# Designing a minibinder against a HigA family antidote protein

The target is an addiction module antidote protein of the HigA family from Chloroflexota, or possibly one domain of it: MATEVFESGPVDAPVHPGEILGEELEARGLSPRELALQMGRPARAIVEIVRCRRAISPTTALDLERVLGVPARLWMNLQAFYSLDMARLRRENTA

The starting design is a helical minibinder of 90 residues: DNFKKIAKMIEKLARALEKGDEEEAIKVIEALMTSSNISRKMKIILAGILVILYTPIAKKEEPDEEAKEKLKELLKELYEVFKEEEEEEQ

Predicted starting complex, target first:
């Protein structure tokens, strides 16, 4: 079935792409600071992503692809899934 | 009702992975993640499968036995979480 509509209760707590990045880094034994160094980016930017306080931008996704070998398209899709879930929650919380 | 639809999609994913049809597997996972009330636990597992399916290093090697074993583990975990959630609704 190409398109399925699931009807149920409120959206569960959205999964920020930073959670997935954090798990990937743990699996590789790589800290956010070490990743930032390899990417040529400020450590704060990567730490904020892993702490789920900063979105993954297209530029960051391309750097993640270069350093981790995980395609930028995946990171952008995970960000989009999160953004959609957040938008649904906002609509449910707005009178 | 939603659990029946989710079960069918998980079976479709399992068949795609068994055949090595990465394009179909990705399509099924993205459908699950964008238009369903999939739990956080299931979304995290599905995202882990996507990381493996998208990783160029895994795709370049033939055969990719390490990736296949991890995929089997994640699929098993996905089924276990699904069954726990299904039982909680009953």
């Amino acid at each position: 079935m190409a398109t399925e509509v699931f009807e149920s209760g409120p959206v569960d707590a959205p999964v920020h792409p930073g959670e997935i990045l954090g798990e990937e880094l743990e699996a590789r034994g790589l800290s956010p600071r070490e990743l930032a160094l390899q990417m040529g980016r400020p450590a704060r930017a990567i730490v904020e992503i892993v702490r789920c306080r900063r979105a993954i931008s297209p530029t960051t996704a391309l750097d993640l692809e270069r350093v981790l070998g995980v395609p930028a398209r995946l990171w952008m899709n995970l960000q989009a899934f999160y953004s959609l879930d957040m938008a649904r929650l906002r609509r449910e919380n707005t009178a | 009702d939603n659990f029946k639809k989710i079960a069918k999609m998980i079976e479709k994913l399992a068949r795609a992975l068994e055949k090595g049809d990465e394009e179909e597997a990705i399509k099924v996972i993205e459908a699950l993640m964008t238009s369903s009330n999939i739990s956080r636990k299931m979304k995290i597992i599905l995202a882990g499968i996507l990381v493996i399916l998208y990783t160029p290093i895994a795709k370049k090697e033939e055969p990719d036995e390490e990736a296949k074993e991890k995929l089997k583990e994640l699929l098993k975990e996905l089924y276990e979480v699904f069954k726990e959630e299904e039982e909680e609704e009953q």

The site on the target has a hydrophobic middle, including Val15, Ile20, Leu74, Leu78 and Phe81. Around it lie a loop at Asp12 to Pro14, the acids Glu19, Glu23, Glu24 and Asp85, and the polar Asn77 and Arg88. The binder meets this surface mainly with its second and third helices. All structures and changes in binding described here come from computation, not measurement. Each round mutates the incumbent, the best design so far, and is judged against it.

Round 1. The binder's Lys12 to Arg and Leu50 to Arg give a predicted loss. Position 12 has no lasting target contact with either side chain. Leu50, in the third helix, lies against the target's Leu74, whereas Arg50 meets Phe81 and forms a salt bridge with Asp85 in a different binding pose. The new charge pair may be poor compensation for the original fit.

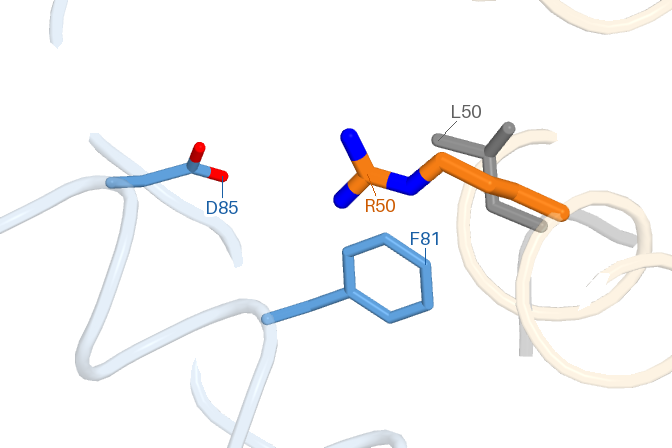
Leu50 to Arg near the target's Phe81 and Asp85, with the old binder overlaid on the new pose, the old side chain gray, the new one orange and target residues blue. Dashes in these pictures mark polar contacts in a single prediction; a bond that most other predictions lack is treated as absent in the text.

Round 2. Arg40 to Gln with Tyr54 to Trp brings a large predicted loss, and the binder can no longer be placed reliably. Arg40 had hydrogen-bonded to the target's backbone at Ala13 and Pro14, rested on Asp12 and Val15, and paired with Glu19. Glutamine is shorter and lacks the charge. At the helix's other end, tryptophan may be too bulky for Tyr54's place on the target's Pro71 and Leu74. Either could be responsible.

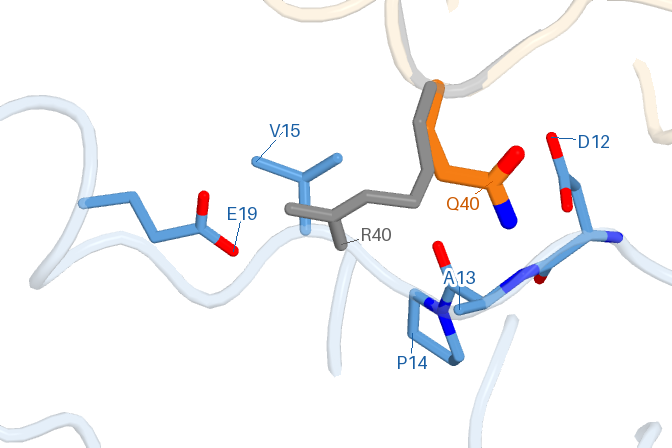
Arg40 to Gln, overlaid on the earlier pose, with the target's Asp12 to Val15 and Glu19.

Round 3. Asn37 to His alone produces a predicted loss. In the loop between the binder's second and third helices, Asn37 hydrogen-bonds to the backbone of the target's Gly9. Histidine instead leans on Phe6, Glu7 and Ser8, which apparently does not make up for that bond.

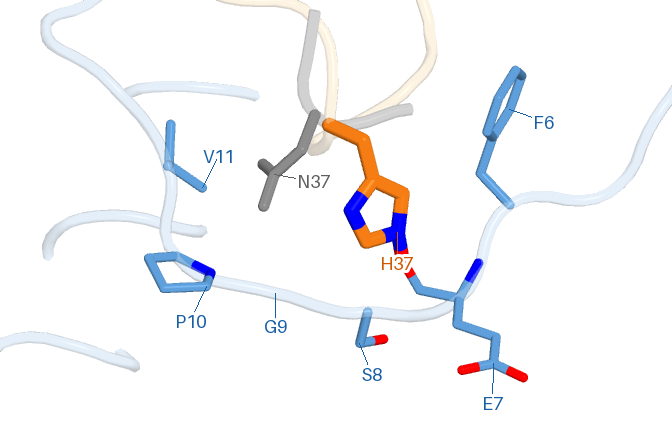
Asn37 to His beside the target's Phe6 to Val11.

Round 4. Glu30 to Tyr, Lys43 to Tyr and Val51 to Arg cause a large predicted loss, leaving no trustworthy pose. In the incumbent, Glu30 hydrogen-bonds to the target's Asn77 and touches Phe81, Lys43 pairs with Asp85, and Val51 sits on Leu74. Replacing these polar partners while putting a charge on a hydrophobic patch offers several possible causes, which this round cannot separate.

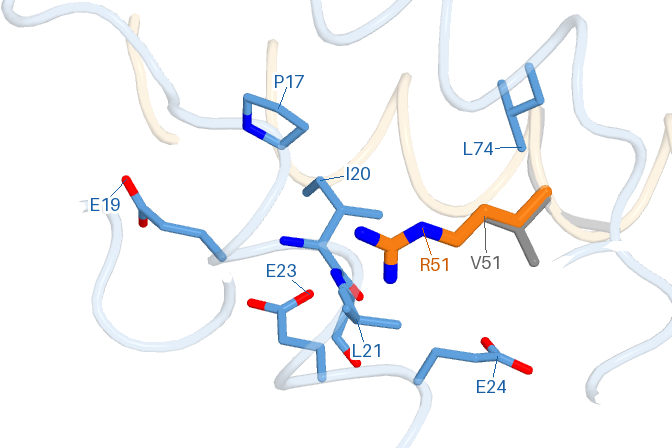
Val51 to Arg, overlaid on the earlier pose, near the target's Ile20, Glu23, Glu24 and Leu74.

Round 5. With Lys5 to Ile and Leu50 to Phe, the predicted loss is large, and again no dependable pose emerges. Lys5, in the first helix, had rested on the target's Phe6, and Leu50 on Leu74. Phenylalanine is still hydrophobic, so if position 50 is the cause, shape probably matters there as well as greasiness.

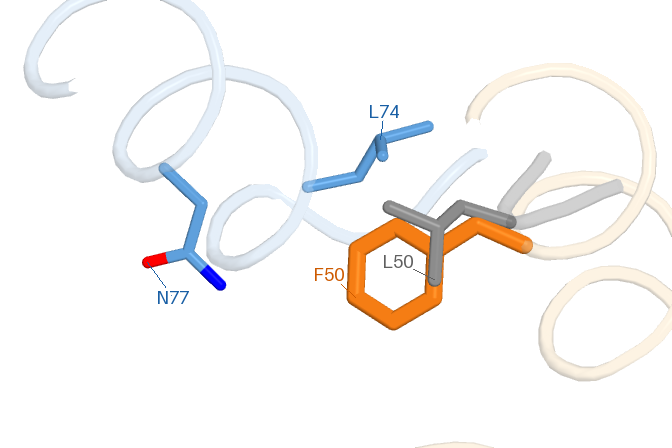
Leu50 to Phe with the target's Leu74 and Asn77.

Round 6. Ser35 to Lys, Arg40 to Glu and Tyr54 to Phe lead to a large predicted loss, with the binder's placement uncertain. Ser35, in the loop, only grazes the target's Phe6 and Arg88, and phenylalanine preserves the ring that Tyr54 lays on Pro71 and Leu74. The likeliest cause is Glu40, which cannot donate arginine's hydrogen bonds and would bring a negative charge toward the target's Asp12 and Glu19.

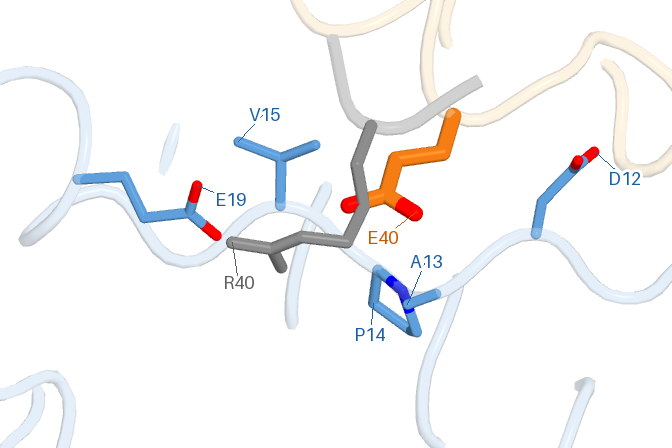
Arg40 to Glu with the target's Asp12 to Val15 and Glu19.

Round 7. Ile6 to Thr and Val51 to Phe yield a predicted loss. Position 6 makes no persistent target contact before or after. Val51 touches the target's Leu74, while Phe51 also reaches Ile20, Glu24, Val70 and Trp75, so the extra contacts do not explain the result. The ring may crowd the site, or threonine may weaken the binder's first helix.

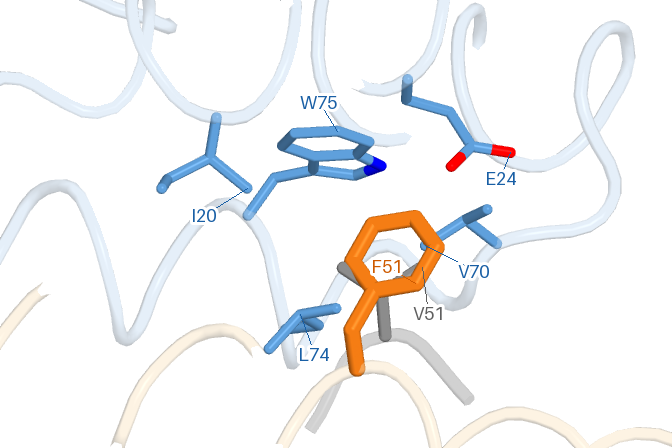
Val51 to Phe among the target's Ile20, Glu24, Val70, Leu74 and Trp75.

Round 8. Ile44 to Lys gives a predicted gain. Isoleucine, in the third helix, rests on the target's Val15. Lysine keeps that contact and adds salt bridges to Glu19 and Glu23. It seems to suit this border because its hydrocarbon stem can cover a nonpolar residue while its charged tip reaches the acids. The Lys44 design becomes the incumbent.

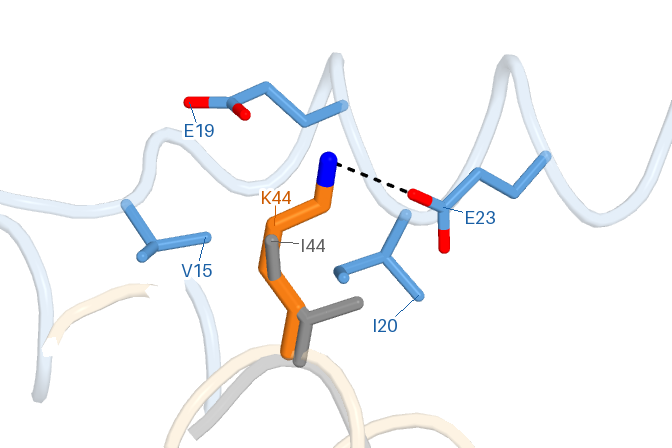
Ile44 to Lys with the target's Val15, Glu19, Ile20 and Glu23.

Round 9. Ser35 to Glu, Leu50 to Pro and Ile57 to Val result in a large predicted loss. Glu35 gives up serine's faint contact with the target's Arg88, and position 57 stays off the interface. Pro50 still touches Leu74, but proline lacks the backbone hydrogen a helix needs and may distort it. The pose shifts: the binder's Val51 reaches the target's Glu24, but Thr34 and Ser36 leave Arg88, and Arg40 loses its bond to Pro14.

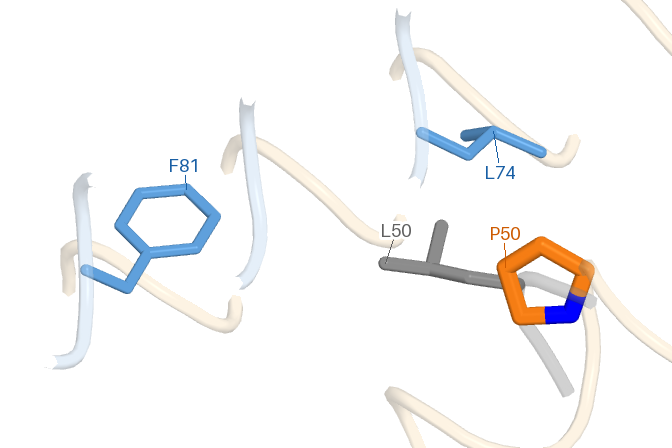
Leu50 to Pro with the target's Leu74 and Phe81.

Round 10. Glu30 to Leu, Ser35 to Asp and Lys43 to Ala add up to a large predicted loss. Leu30 cannot hydrogen-bond to the target's Asn77 and only brushes it and Phe81. Ala43 forfeits the salt bridge to Asp85 and hardly reaches Val15. Asp35 makes no lasting contact, and as the binder shifts, its Thr34 and Ser36 part from the target's Arg88. The missing polar links plausibly helped hold the pose.

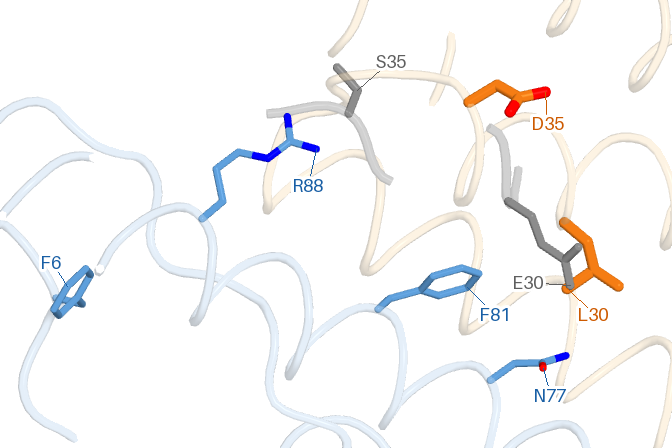
Glu30 to Leu and Ser35 to Asp with the target's Phe6, Asn77, Phe81 and Arg88.

Round 11. For Ile6 to Ala, Ser35 to Leu and Ala47 to Leu, the prediction is a large loss. Ala6 drops a marginal contact with the target's Phe6, and Leu35 skims Arg88 as serine did. Ala47 touches Ile20, whereas Leu47 also meets Val15, Leu78 and Phe81. The pose moves, pulling the binder's Thr34 off the target's Phe81 and Ser36 off Arg88. Leucine may be acting as a wedge in the middle of the interface.

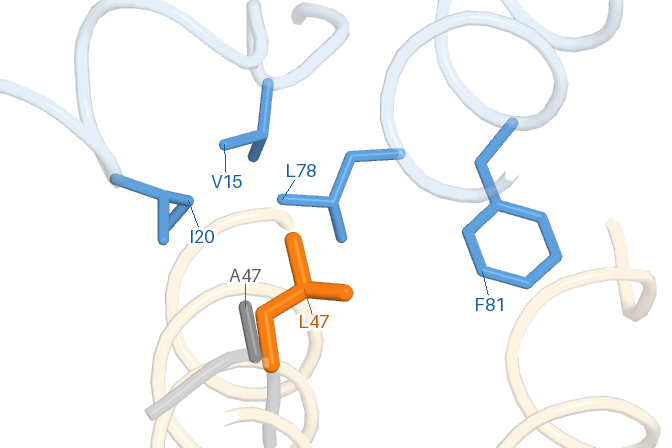
Ala47 to Leu among the target's Val15, Ile20, Leu78 and Phe81.

Round 12. Asn2 to Tyr, Asn37 to His and Lys44 to Glu incur a large predicted loss. Tyr2 loses a light touch on the target's Phe6 and Glu7. His37 loses the packing on Phe6 and the bond to Glu7's backbone that Asn37 makes in this incumbent. Glu44 still covers Val15, but the salt bridges vanish and its charge sits near Glu19. Repulsion probably contributes, though His37 was already unfavorable alone.

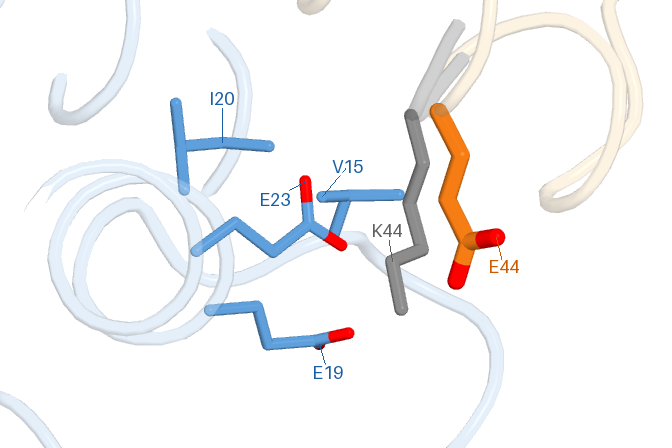
Lys44 to Glu with the target's Val15, Glu19, Ile20 and Glu23.

Round 13. Lys5 to Leu with Ser39 to Tyr registers a predicted loss. Position 5 now has no regular target contact with either residue. Ser39, in the loop, just reaches the target's Asp12, while tyrosine lies on Ser8 and Pro10. These contacts offer no clear reason for the outcome.

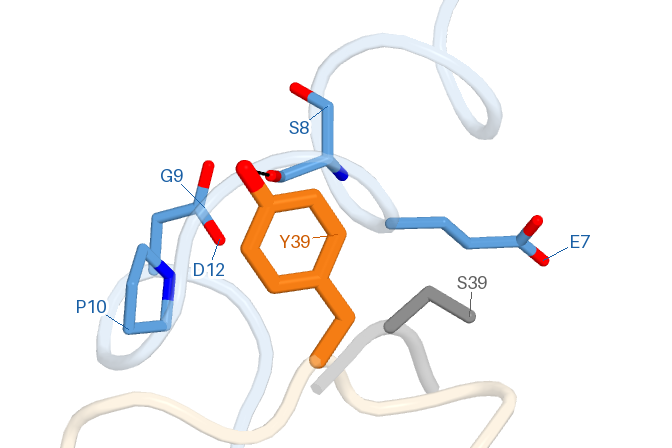
Ser39 to Tyr beside the target's Glu7 to Pro10 and Asp12.

Round 14. Asp1 to Ser and Ala47 to Ser deliver a predicted gain. Position 1 stays clear of the target, and Ser47 rests on the target's Ile20 as alanine did. Further along the helix, the binder's Tyr54 acquires a hydrogen bond to the target's Asn77. A subtle adjustment of the helix could explain this, but neither mutation is tested alone. Both pass into the new incumbent.

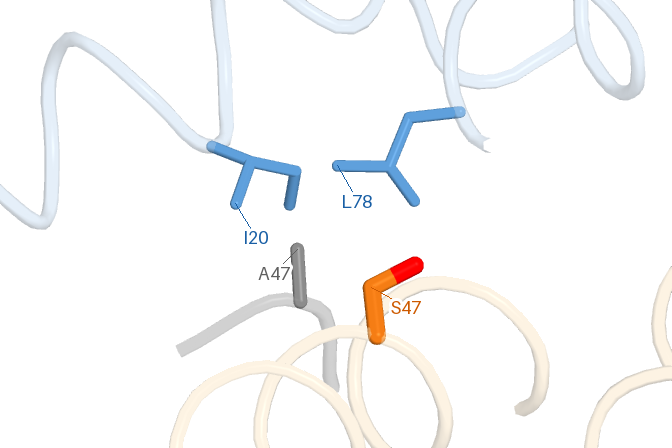
Ala47 to Ser with the target's Ile20 and Leu78.

Round 15. From Gly48 to Leu, Asp64 to Asn and Tyr79 to Gln comes a predicted gain. Gly48 has no side chain to offer, whereas Leu48 settles on the target's Ile20 and Glu23, and the binder's Lys44 now packs against Glu23 too. Leucine also favors a helix more than glycine does. Positions 64 and 79 remain off the interface, making Leu48 the likeliest contributor, though it is not isolated. All three are carried forward.

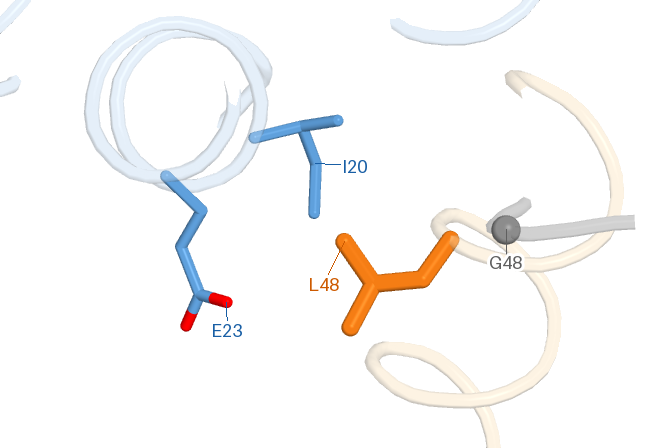
Gly48 to Leu with the target's Ile20 and Glu23.

Round 16. Arg15 to Lys leaves predicted binding essentially unchanged. Neither side chain engages the target from this spot in the first helix, and the positive charge is preserved. The incumbent keeps Arg15.

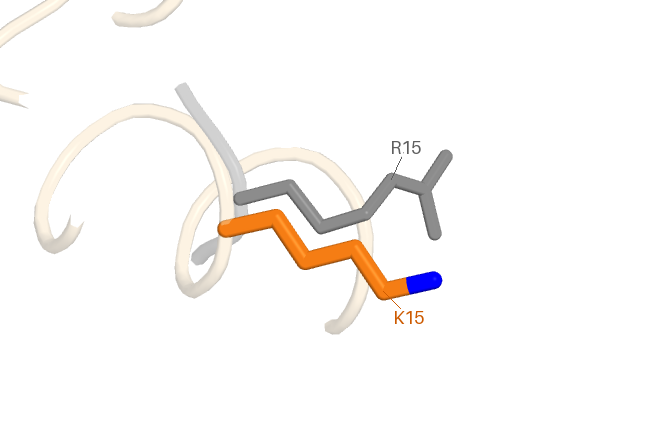
Arg15 to Lys, with no target residue near enough to be drawn.

Round 17. Ser47 to Phe, Leu48 to Met and Leu50 to Arg give a large predicted loss. The binder adopts a different pose, with Phe47 spreading from the target's Ile20 to Val15, Leu78 and Phe81. Met48 keeps Ile20 but exchanges Glu23 for Leu78, and Arg50 leaves Leu74 to pair with Asp85. This echoes rounds 1 and 11, suggesting that charge at 50, bulk at 47, or both displace the helix.

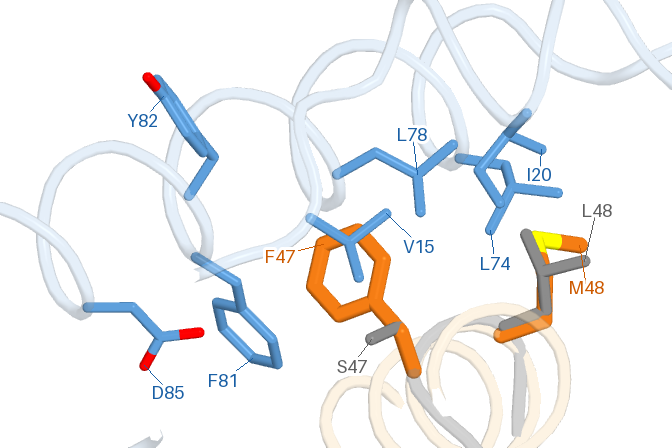
Ser47 to Phe and Leu48 to Met, with the old binder overlaid on the new pose, near the target's Val15, Ile20, Leu78 and Phe81.

The best design overall is the incumbent from round 15: SNFKKIAKMIEKLARALEKGDEEEAIKVIEALMTSSNISRKMKKILSLILVILYTPIAKKEEPNEEAKEKLKELLKELQEVFKEEEEEEQ

It carries Asp1 to Ser, Ile44 to Lys, Ala47 to Ser, Gly48 to Leu, Asp64 to Asn and Tyr79 to Gln. Its predicted gain over the start is large, and its interface is modelled with confidence.

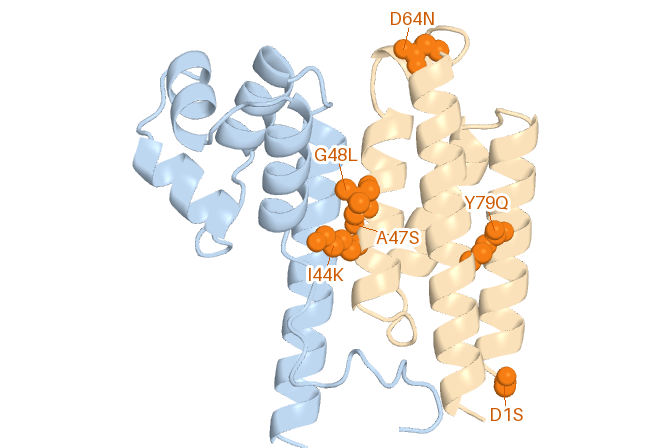
The whole final complex, with the target pale blue, the binder pale orange and side chains that differ from the start as orange spheres.

For this target, the predictions favor a helix with modest hydrophobic side chains in the middle and positive charges facing the acids. The binder's Leu48, Leu50 and Val51 together cover the target's Ile20, Val70 and Leu74, while position 47 fares best when small. Tyr54 supplies a ring for the target's Pro71, Arg73 and Leu74, and a hydrogen bond to Asn77. In the final model, the binder's Arg40 pairs with the target's Glu19 and bonds to Ala13's backbone, Lys43 pairs with Asp85, and Lys44 with Glu23. From the second helix, Glu30, Met33 and Thr34 gather on the target's Phe81, with Glu30 bonding to Asn77 and Thr34's backbone to Arg88.

The predictions disfavor acids at binder positions 40 and 44, histidine at 37, bulk at 47 or 51, arginine, proline or phenylalanine at 50, and removal of the polar groups at 30 and 43. Most of these warnings rest on combined mutations and are therefore inferences. Added contacts alone are a poor guide here, since larger side chains often touch more of the target while predicted binding declines.